# Nanobody design against a Tolumonas DUF2835 protein

The target was a DUF2835 family protein from Tolumonas, possibly a single domain of it.

Target sequence: MNVFMIYTFRIDISSDDVLKFYQGTLEAISVVSEQGARLQFPFYHLRPFISKIGIKGRFRMVIDTDNRISVIEQIS

Starting nanobody (VHH): QVQLVESGGGLVRTGGSLRLSCAASGSISSDALMKWYRQAPGLQREWIATINSGRLIVYASSVEGRFTGSRENEETVYLYLNNLEPEDTAVYYCEVYLPSTSRSYWGQGTQVTVSS

Predicted starting complex, target first:
């Protein structure tokens, strides 16, 4: 796997807002990375991180040389 | 061979909004990258956003969240321009990059003019 770029960012989405994604009202999430780039990507990438309080934490996104999301992981 | 047609440009007042469209035809692979650029008179072409096939969108900081991209399918993307300012006046271009062949294709552009 060849890494193209790494972005880090914070997510703070309430459980009510998570419900909006399940209801299909919203499909994508938009964040400003700590590197300065604004990113927008499908919500389903965050499903593993859903808890009773929503989604809250700091995340790392790795993009490969084919410009695809290789992994998103919670780092704090 | 790929052909691109941008549309949706026009004349709007400061604070207005437009939706630009880019439609590709021809042999488009499912991994095609679609990108938006603009060029104001006398300036270099400026990258605005890249939309990959998985709908990851990366935006240039220069547009400060006022522009939102979307990808309808492998051949069609939109760029929503909000809170337009006179400085956004430019010809807006779409590029399709095919990673498998390392080829790029460009449209002829669509004019956006923002009046004060």
């Amino acid at each position: 796997m060849n890494v193209f770029m790494i972005y880090t960012f914070r997510i703070d989405i309430s459980s009510d807002d998570v419900l909006k994604f399940y209801q299909g009202t919203l499909e994508a999430i938009s964040v400003v990375s700590e590197q300065g780039a604004r990113l927008q990507f499908p919500f389903y990438h965050l499903r593993p991180f859903i808890s009773k309080i929503g989604i809250k934490g700091r995340f790392r996104m790795v993009i490969d040389t084919d410009n695809r999301i290789s992994v998103i992981e919670q780092i704090s | 061979q790929v052909q691109l047609v941008e549309s949706g440009g026009g004349l709007v007042r400061t604070g207005g909004s437009l939706r630009l469209s880019c439609a590709a035809s021809g042999s488009i692979s499912s991994d095609a990258l679609m990108k938006w650029y603009r060029q104001a008179p006398g300036l270099q072409r400026e990258w605005i956003a890249t939309i990959n096939s998985g709908r990851l969108i990366v935006y240039a900081s220069s547009v400060e969240g006022r522009f939102t991209g979307s990808r309808e399918n492998e051949e069609t993307v939109y760029l929503y321009l909000n809170n337009l300012e006179p400085e956004d006046t430019a010809v807006y271009y779409c590029e399709v990059y095919l990673p498998s062949t390392s080829r790029s294709y460009w449209g002829q552009g669509t004019q956006v003019t923002v009046s004060s």

The site comprised an exposed strand around target Arg38, Leu39 and Gln40, adjoining hydrophobic residues, and a loop around target Asn67. The nanobody's CDR2 paired with the strand through backbone hydrogen bonds.

All structures and binding outcomes here were predicted, and none was measured. Each candidate was built on and compared with the template, the best design so far. Changes always refer to the binder, and numbering is sequential along each chain, not by an antibody scheme.

## 1. Tyr59Ser, Pro99Tyr

For Tyr59Ser with Pro99Tyr, the predicted outcome was a large loss of affinity. Binder Tyr59 had paired backbones with target Arg38, packed against it and hydrogen-bonded to target Gln40, while binder Pro99 had no steady contact. Removing the ring may have cost support, but no reliable complex emerged to show this.

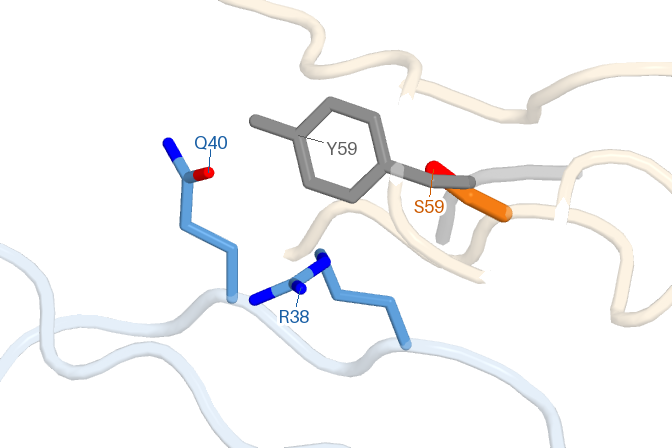
Tyr59Ser beside target Arg38 and Gln40, with the old side chain gray, the new one orange and target residues blue. The close-ups each come from a single predicted structure, whose polar contacts are dashed; the discussion ignores those that don't recur across predictions.

## 2. Arg55Gly, Val58Ile, Ser102Arg

Given Arg55Gly, Val58Ile and Ser102Arg, binding was expected to improve. In CDR2, Ile58 kept valine's contact with target Leu39 and also reached target Tyr7, plausibly filling hydrophobic space with its extra carbon. Binder Gly55 gave up packing on target Pro42, binder Leu56 lost target Phe41, and binder Arg102 made no steady contact. All three changes entered the template.

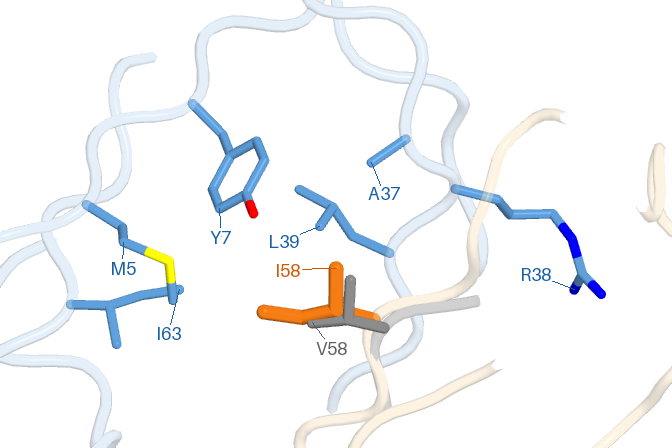
Val58Ile among target Tyr7, Leu39 and Ile63.

## 3. Ser53Gly, Tyr59Met

The Ser53Gly, Tyr59Met variant showed greatly reduced predicted binding. Binder Ser53 had no steady contact, though glycine could have loosened CDR2. Methionine lacked the ring and hydroxyl that tyrosine offered target Arg38 and Gln40. The complex was too uncertain to distinguish these explanations.

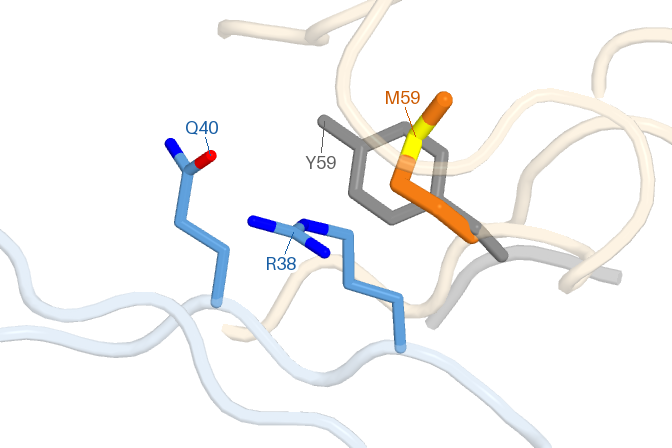
Tyr59Met beside target Arg38 and Gln40.

## 4. Ser53Glu, Ile57Gln, Ile58Trp

The computed affinity of the Ser53Glu, Ile57Gln, Ile58Trp variant fell far behind the template's. Binder Ile57 had paired backbones with target Gln40, and binder Ile58 had rested on target Tyr7 and Leu39. Tryptophan may have been too bulky there, although no dependable placement was found.

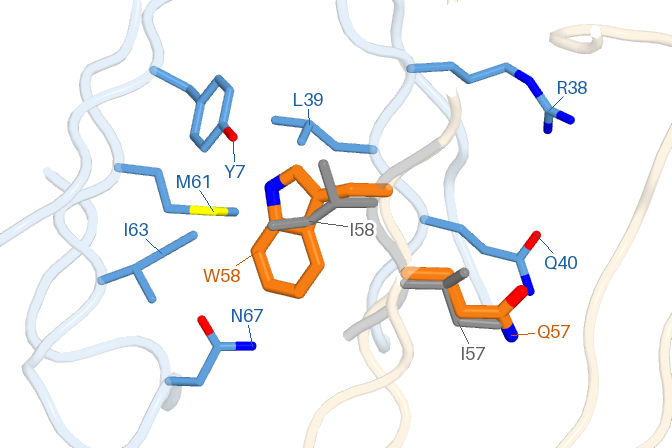
Ile58Trp and Ile57Gln laid onto the earlier pose, near target Tyr7, Leu39 and Gln40.

## 5. Leu56Glu, Ile57Thr, Ile58Tyr

Introduced into the template, Leu56Glu, Ile57Thr and Ile58Tyr sharply loosened predicted binding. Binder Leu56 had nestled against target Ile63 and Ile69, a nonpolar setting ill suited to a carboxylate. With three consecutive CDR2 residues altered and no credible complex, that explanation remained tentative.

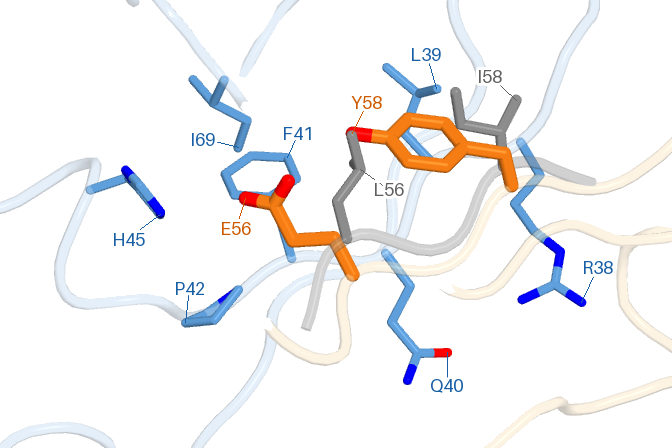
Ile58Tyr and Leu56Glu laid onto the earlier pose, near target Leu39, Phe41 and Ile69.

## 6. Gly55Trp, Tyr59Trp

For Gly55Trp with Tyr59Trp, the prediction was a loss of affinity. Binder Trp59 reproduced tyrosine's contacts with target Arg38 and Gln40, and binder Trp55 packed on target Pro42, which glycine had only grazed. Binder Leu56 regained target Phe41, and the binder's Gly69 backbone bonded to target Gln40. These added contacts did not explain the decline.

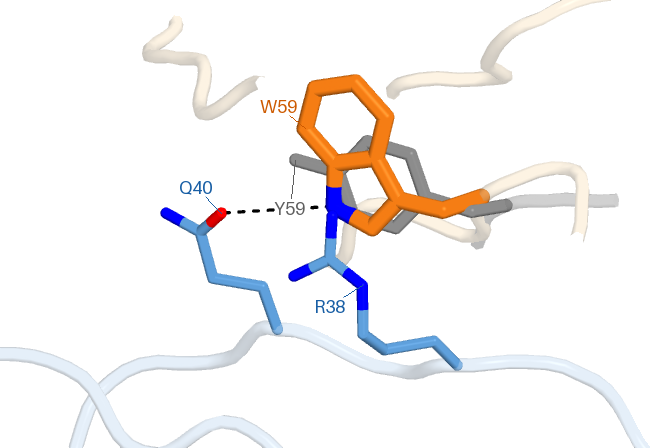
Tyr59Trp beside target Arg38 and Gln40.

## 7. Ile57Tyr, Ile58Thr, Tyr59Phe

With Ile57Tyr, Ile58Thr and Tyr59Phe, expected binding was much diminished, and the nanobody could not be placed reliably. All three lay along the segment paired with the target strand. Threonine offered less hydrophobic surface to target Tyr7 and Leu39, while phenylalanine lacked a hydroxyl for target Gln40. Either may have contributed.

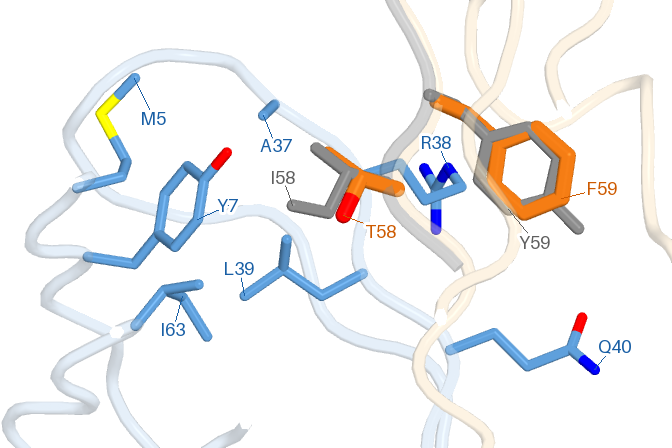
Ile58Thr and Tyr59Phe near target Tyr7, Arg38, Leu39 and Gln40.

## 8. Gly55Ala, Ile58Gln

The Gly55Ala, Ile58Gln variant showed reduced binding in the model. Binder Ala55 gained packing on target Pro42. Binder Gln58 still touched target Leu39 but traded packing on target Tyr7 for hydrogen bonds to it and to target Asn67. Those bonds may not have repaid the cost of burying an amide.

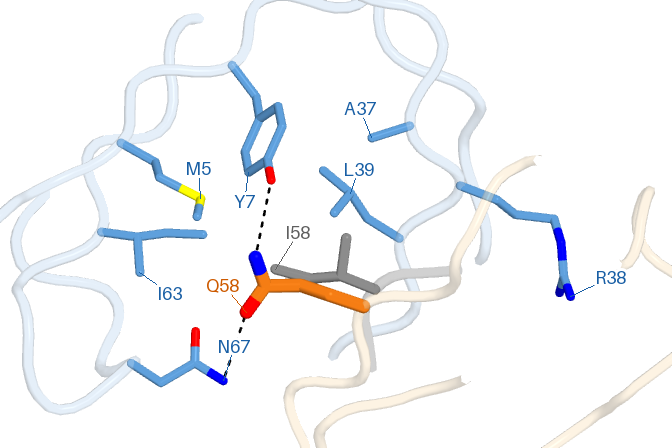
Ile58Gln among target Tyr7, Leu39 and Asn67.

## 9. Gly54Asn, Tyr59Ser

Set against the template, the Gly54Asn, Tyr59Ser variant came out far behind in predicted affinity. Binder Gly54 had only brushed target Pro42, and serine again removed the ring beside target Arg38. Without a trustworthy complex, neither change could be singled out.

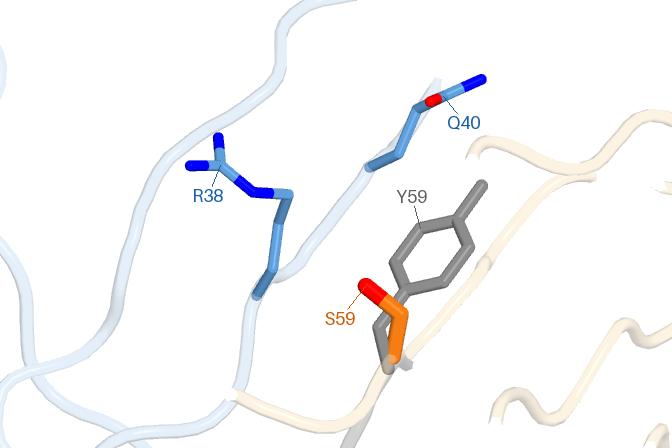
Tyr59Ser near target Arg38 and Gln40.

## 10. Leu33Gln, Pro99Arg

Built into the template, Leu33Gln and Pro99Arg weakened modelled binding. The nanobody adopted a different pose. In CDR1, Leu33 had packed on target Asn67, whereas Gln33 only skimmed target Asp17. In CDR3, Pro99 had lightly touched target Asp66, whereas Arg99 formed a salt bridge with target Asp12, which apparently did not compensate for the shift.

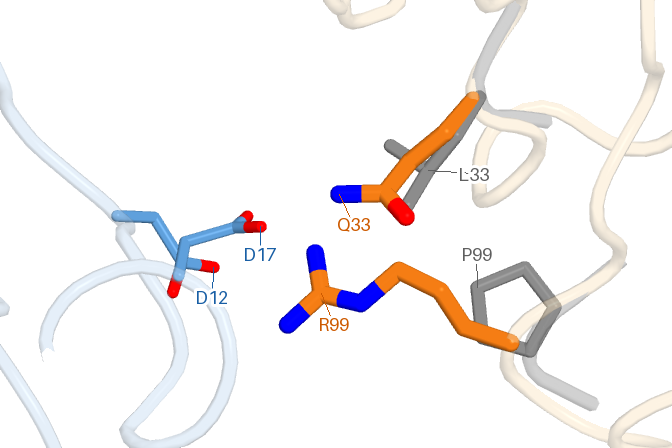
Leu33Gln and Pro99Arg near target Asp12 and Asp17, with the old binder laid onto the new pose.

## 11. Leu56Ile, Ile58Phe

For Leu56Ile with Ile58Phe, the computed result was a steep drop in affinity, with no convincing complex. Both residues stayed hydrophobic, but one moved its branch toward the backbone and the other gained a ring. This suggested that the surface formed by target Tyr7, Leu39, Ile63 and Ile69 was sensitive to shape.

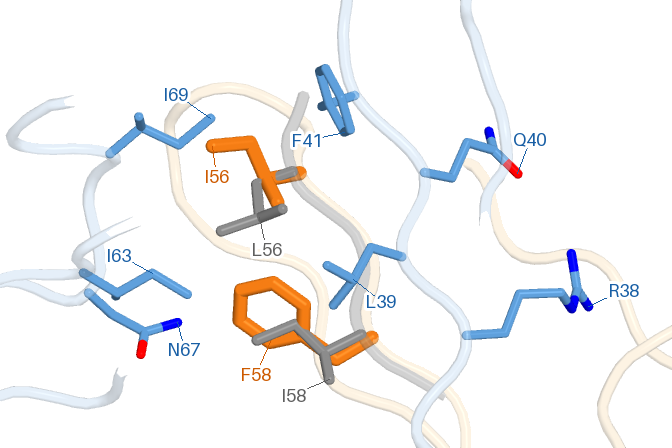
Leu56Ile and Ile58Phe laid onto the earlier pose, near target Leu39, Ile63 and Ile69.

## 12. Ser30Gln, Ile57Glu

Given Ser30Gln and Ile57Glu, expected binding was essentially unaltered. Binder position 30 still made no steady contact. Binder Glu57 kept isoleucine's backbone bond and packing with target Gln40, suggesting that the main chain mattered most here. Binder Ser61 gained target Gly36, while binder Tyr59 lost its bond to target Gln40. Neither change was kept.

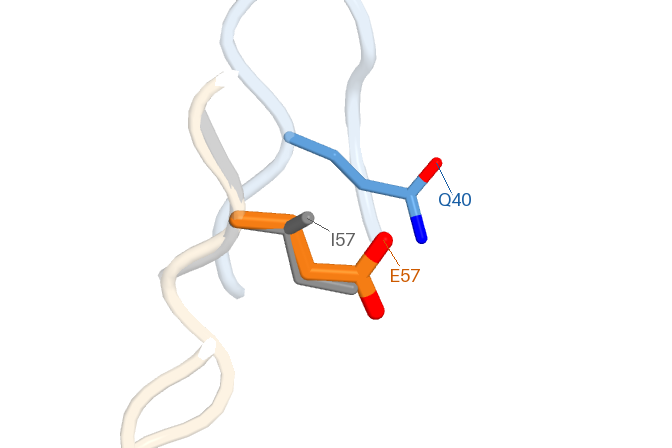
Ile57Glu beside target Gln40.

## 13. Asp31Lys, Leu56Tyr, Pro99Thr

The Asp31Lys, Leu56Tyr, Pro99Thr variant showed far weaker predicted binding and no well-defined complex. Tyrosine may have crowded target Ile63 and Ile69, where leucine had fitted. Lysine also put a positive charge where aspartate had lightly touched target Arg68. Binder Pro99 had offered little contact to lose.

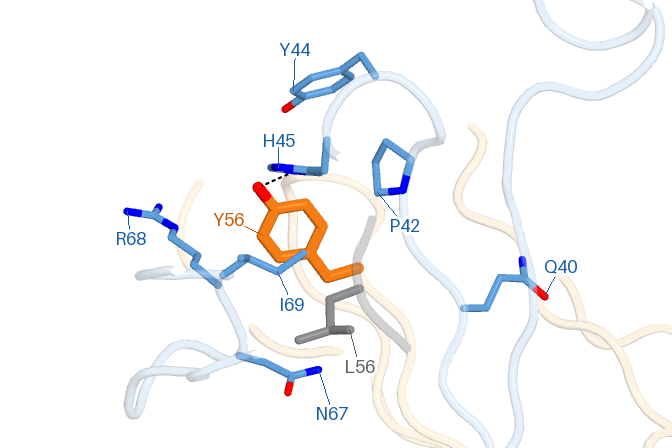
Leu56Tyr near target Pro42, Arg68 and Ile69.

## 14. Gly54Glu, Pro99Tyr

The modelled affinity of the Gly54Glu, Pro99Tyr variant came out ahead of the template's. Both positions had previously made only glancing contacts. Binder Glu54 now packed against target Arg68 and formed a salt bridge with it, while binder Tyr99 lay against target Asp66 and hydrogen-bonded to its backbone. Gripping this loop from both CDR2 and CDR3 probably helped, and both changes were carried forward.

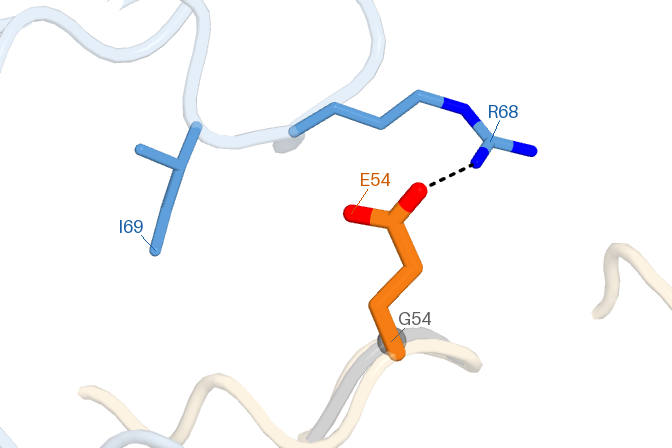
Gly54Glu beside target Arg68 and Ile69.

## 15. Asp31Tyr, Leu33Lys

Added to the template, Asp31Tyr and Leu33Lys loosened predicted binding. Binder Asp31, by now salt-bridged to target Arg68, gave way to a tyrosine that scarcely reached it, and binder Glu54 lost its bridge too. Binder Lys33 kept the packing on target Asn67 and added a hydrogen bond. The lost charge pairs probably outweighed this and other new contacts.

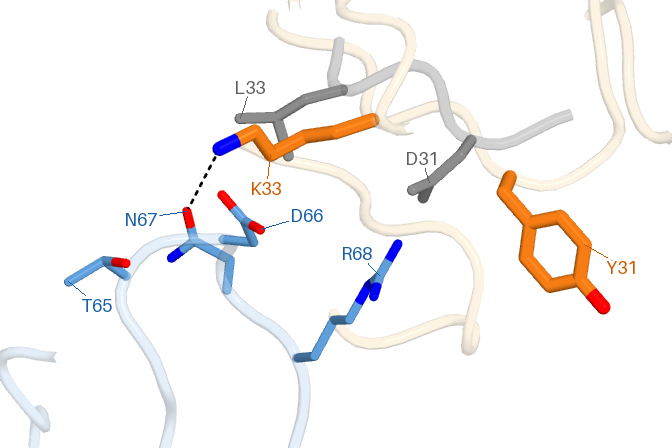
Leu33Lys and Asp31Tyr beside target Asn67 and Arg68.

## 16. Tyr59Ser, Tyr97Arg

For Tyr59Ser with Tyr97Arg, the predicted outcome was a gain of affinity. Binder Ser59 kept only the backbone bond to target Arg38, and position 97 in CDR3 made no steady contact before or after. Elsewhere, binder Thr50, Leu56 and Ile58 gained packing on target Asn67, Met61 and Ile63, respectively, suggesting a closer fit. Both changes were kept. Serine had also appeared in candidates 1 and 9, so its effect apparently depended on the surrounding sequence.

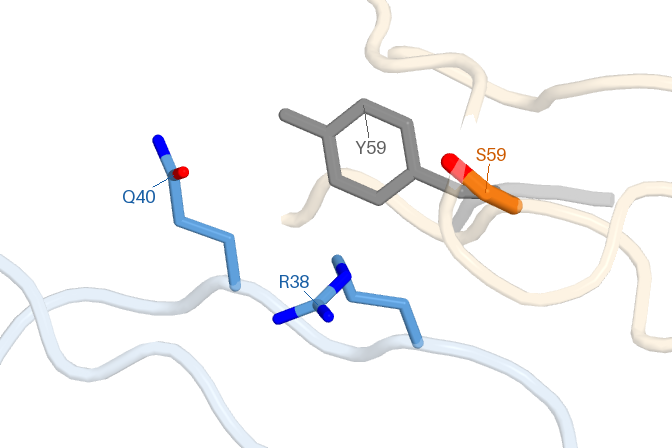
Tyr59Ser alongside target Arg38 and Gln40.

## 17. Asn52Thr, Gly55Glu, Tyr99Pro

With Asn52Thr, Gly55Glu and Tyr99Pro, expected binding was greatly diminished. Binder Thr52 lost asparagine's bond to the target Asn67 backbone, and binder Pro99 lost tyrosine's hold on target Asp66 and Arg68. The salt bridge from binder Glu54 vanished, as did some packing by binder Thr50 and Ile58. Binder Glu55 packed on target Pro42, but the weakened grip on the loop probably dominated.

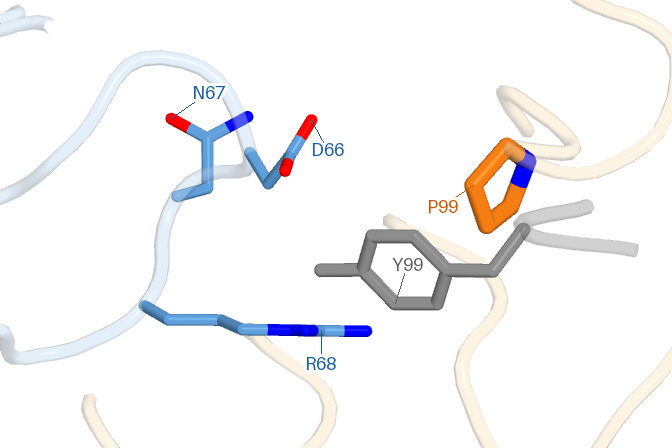
Tyr99Pro beside target Asp66, Asn67 and Arg68.

## The resulting design

Candidate 16 was best overall, with a confidently modelled interface and predicted binding far better than the start. It carried Gly54Glu, Arg55Gly, Val58Ile, Tyr59Ser, Tyr97Arg, Pro99Tyr and Ser102Arg.

Final sequence: QVQLVESGGGLVRTGGSLRLSCAASGSISSDALMKWYRQAPGLQREWIATINSEGLIISASSVEGRFTGSRENEETVYLYLNNLEPEDTAVYYCEVRLYSTRRSYWGQGTQVTVSS

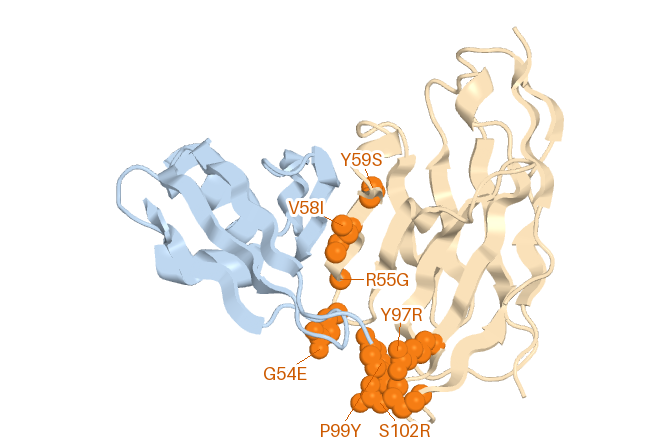
The whole final complex, with the target pale blue, the binder pale orange and side chains differing from the start as orange spheres.

## What the predictions favored

Along the target strand, the predictions favored backbone pairing from binder positions 57 and 59 to target Gln40 and Arg38, with some context-dependent freedom in side chains. On the hydrophobic surface they favored medium aliphatic residues: binder Leu56 against target Met61, Ile63 and Ile69, and binder Ile58 against target Tyr7, Leu39 and Ile63.

At the target loop, they favored complementary charges, with binder Asp31 and Glu54 meeting target Arg68 and binder Arg102 eventually pairing with target Asp66. Binder Tyr99 and Asn52 supplied hydrogen bonds to the loop's backbone, while binder Leu33 and Thr50 packed on target Asn67.

They disfavored aromatic or polar residues at binder positions 56 and 58, replacing glycine at 55, and losing the acidic partners of target Arg68. Because every candidate combined changes, these preferences remained inferences about individual positions.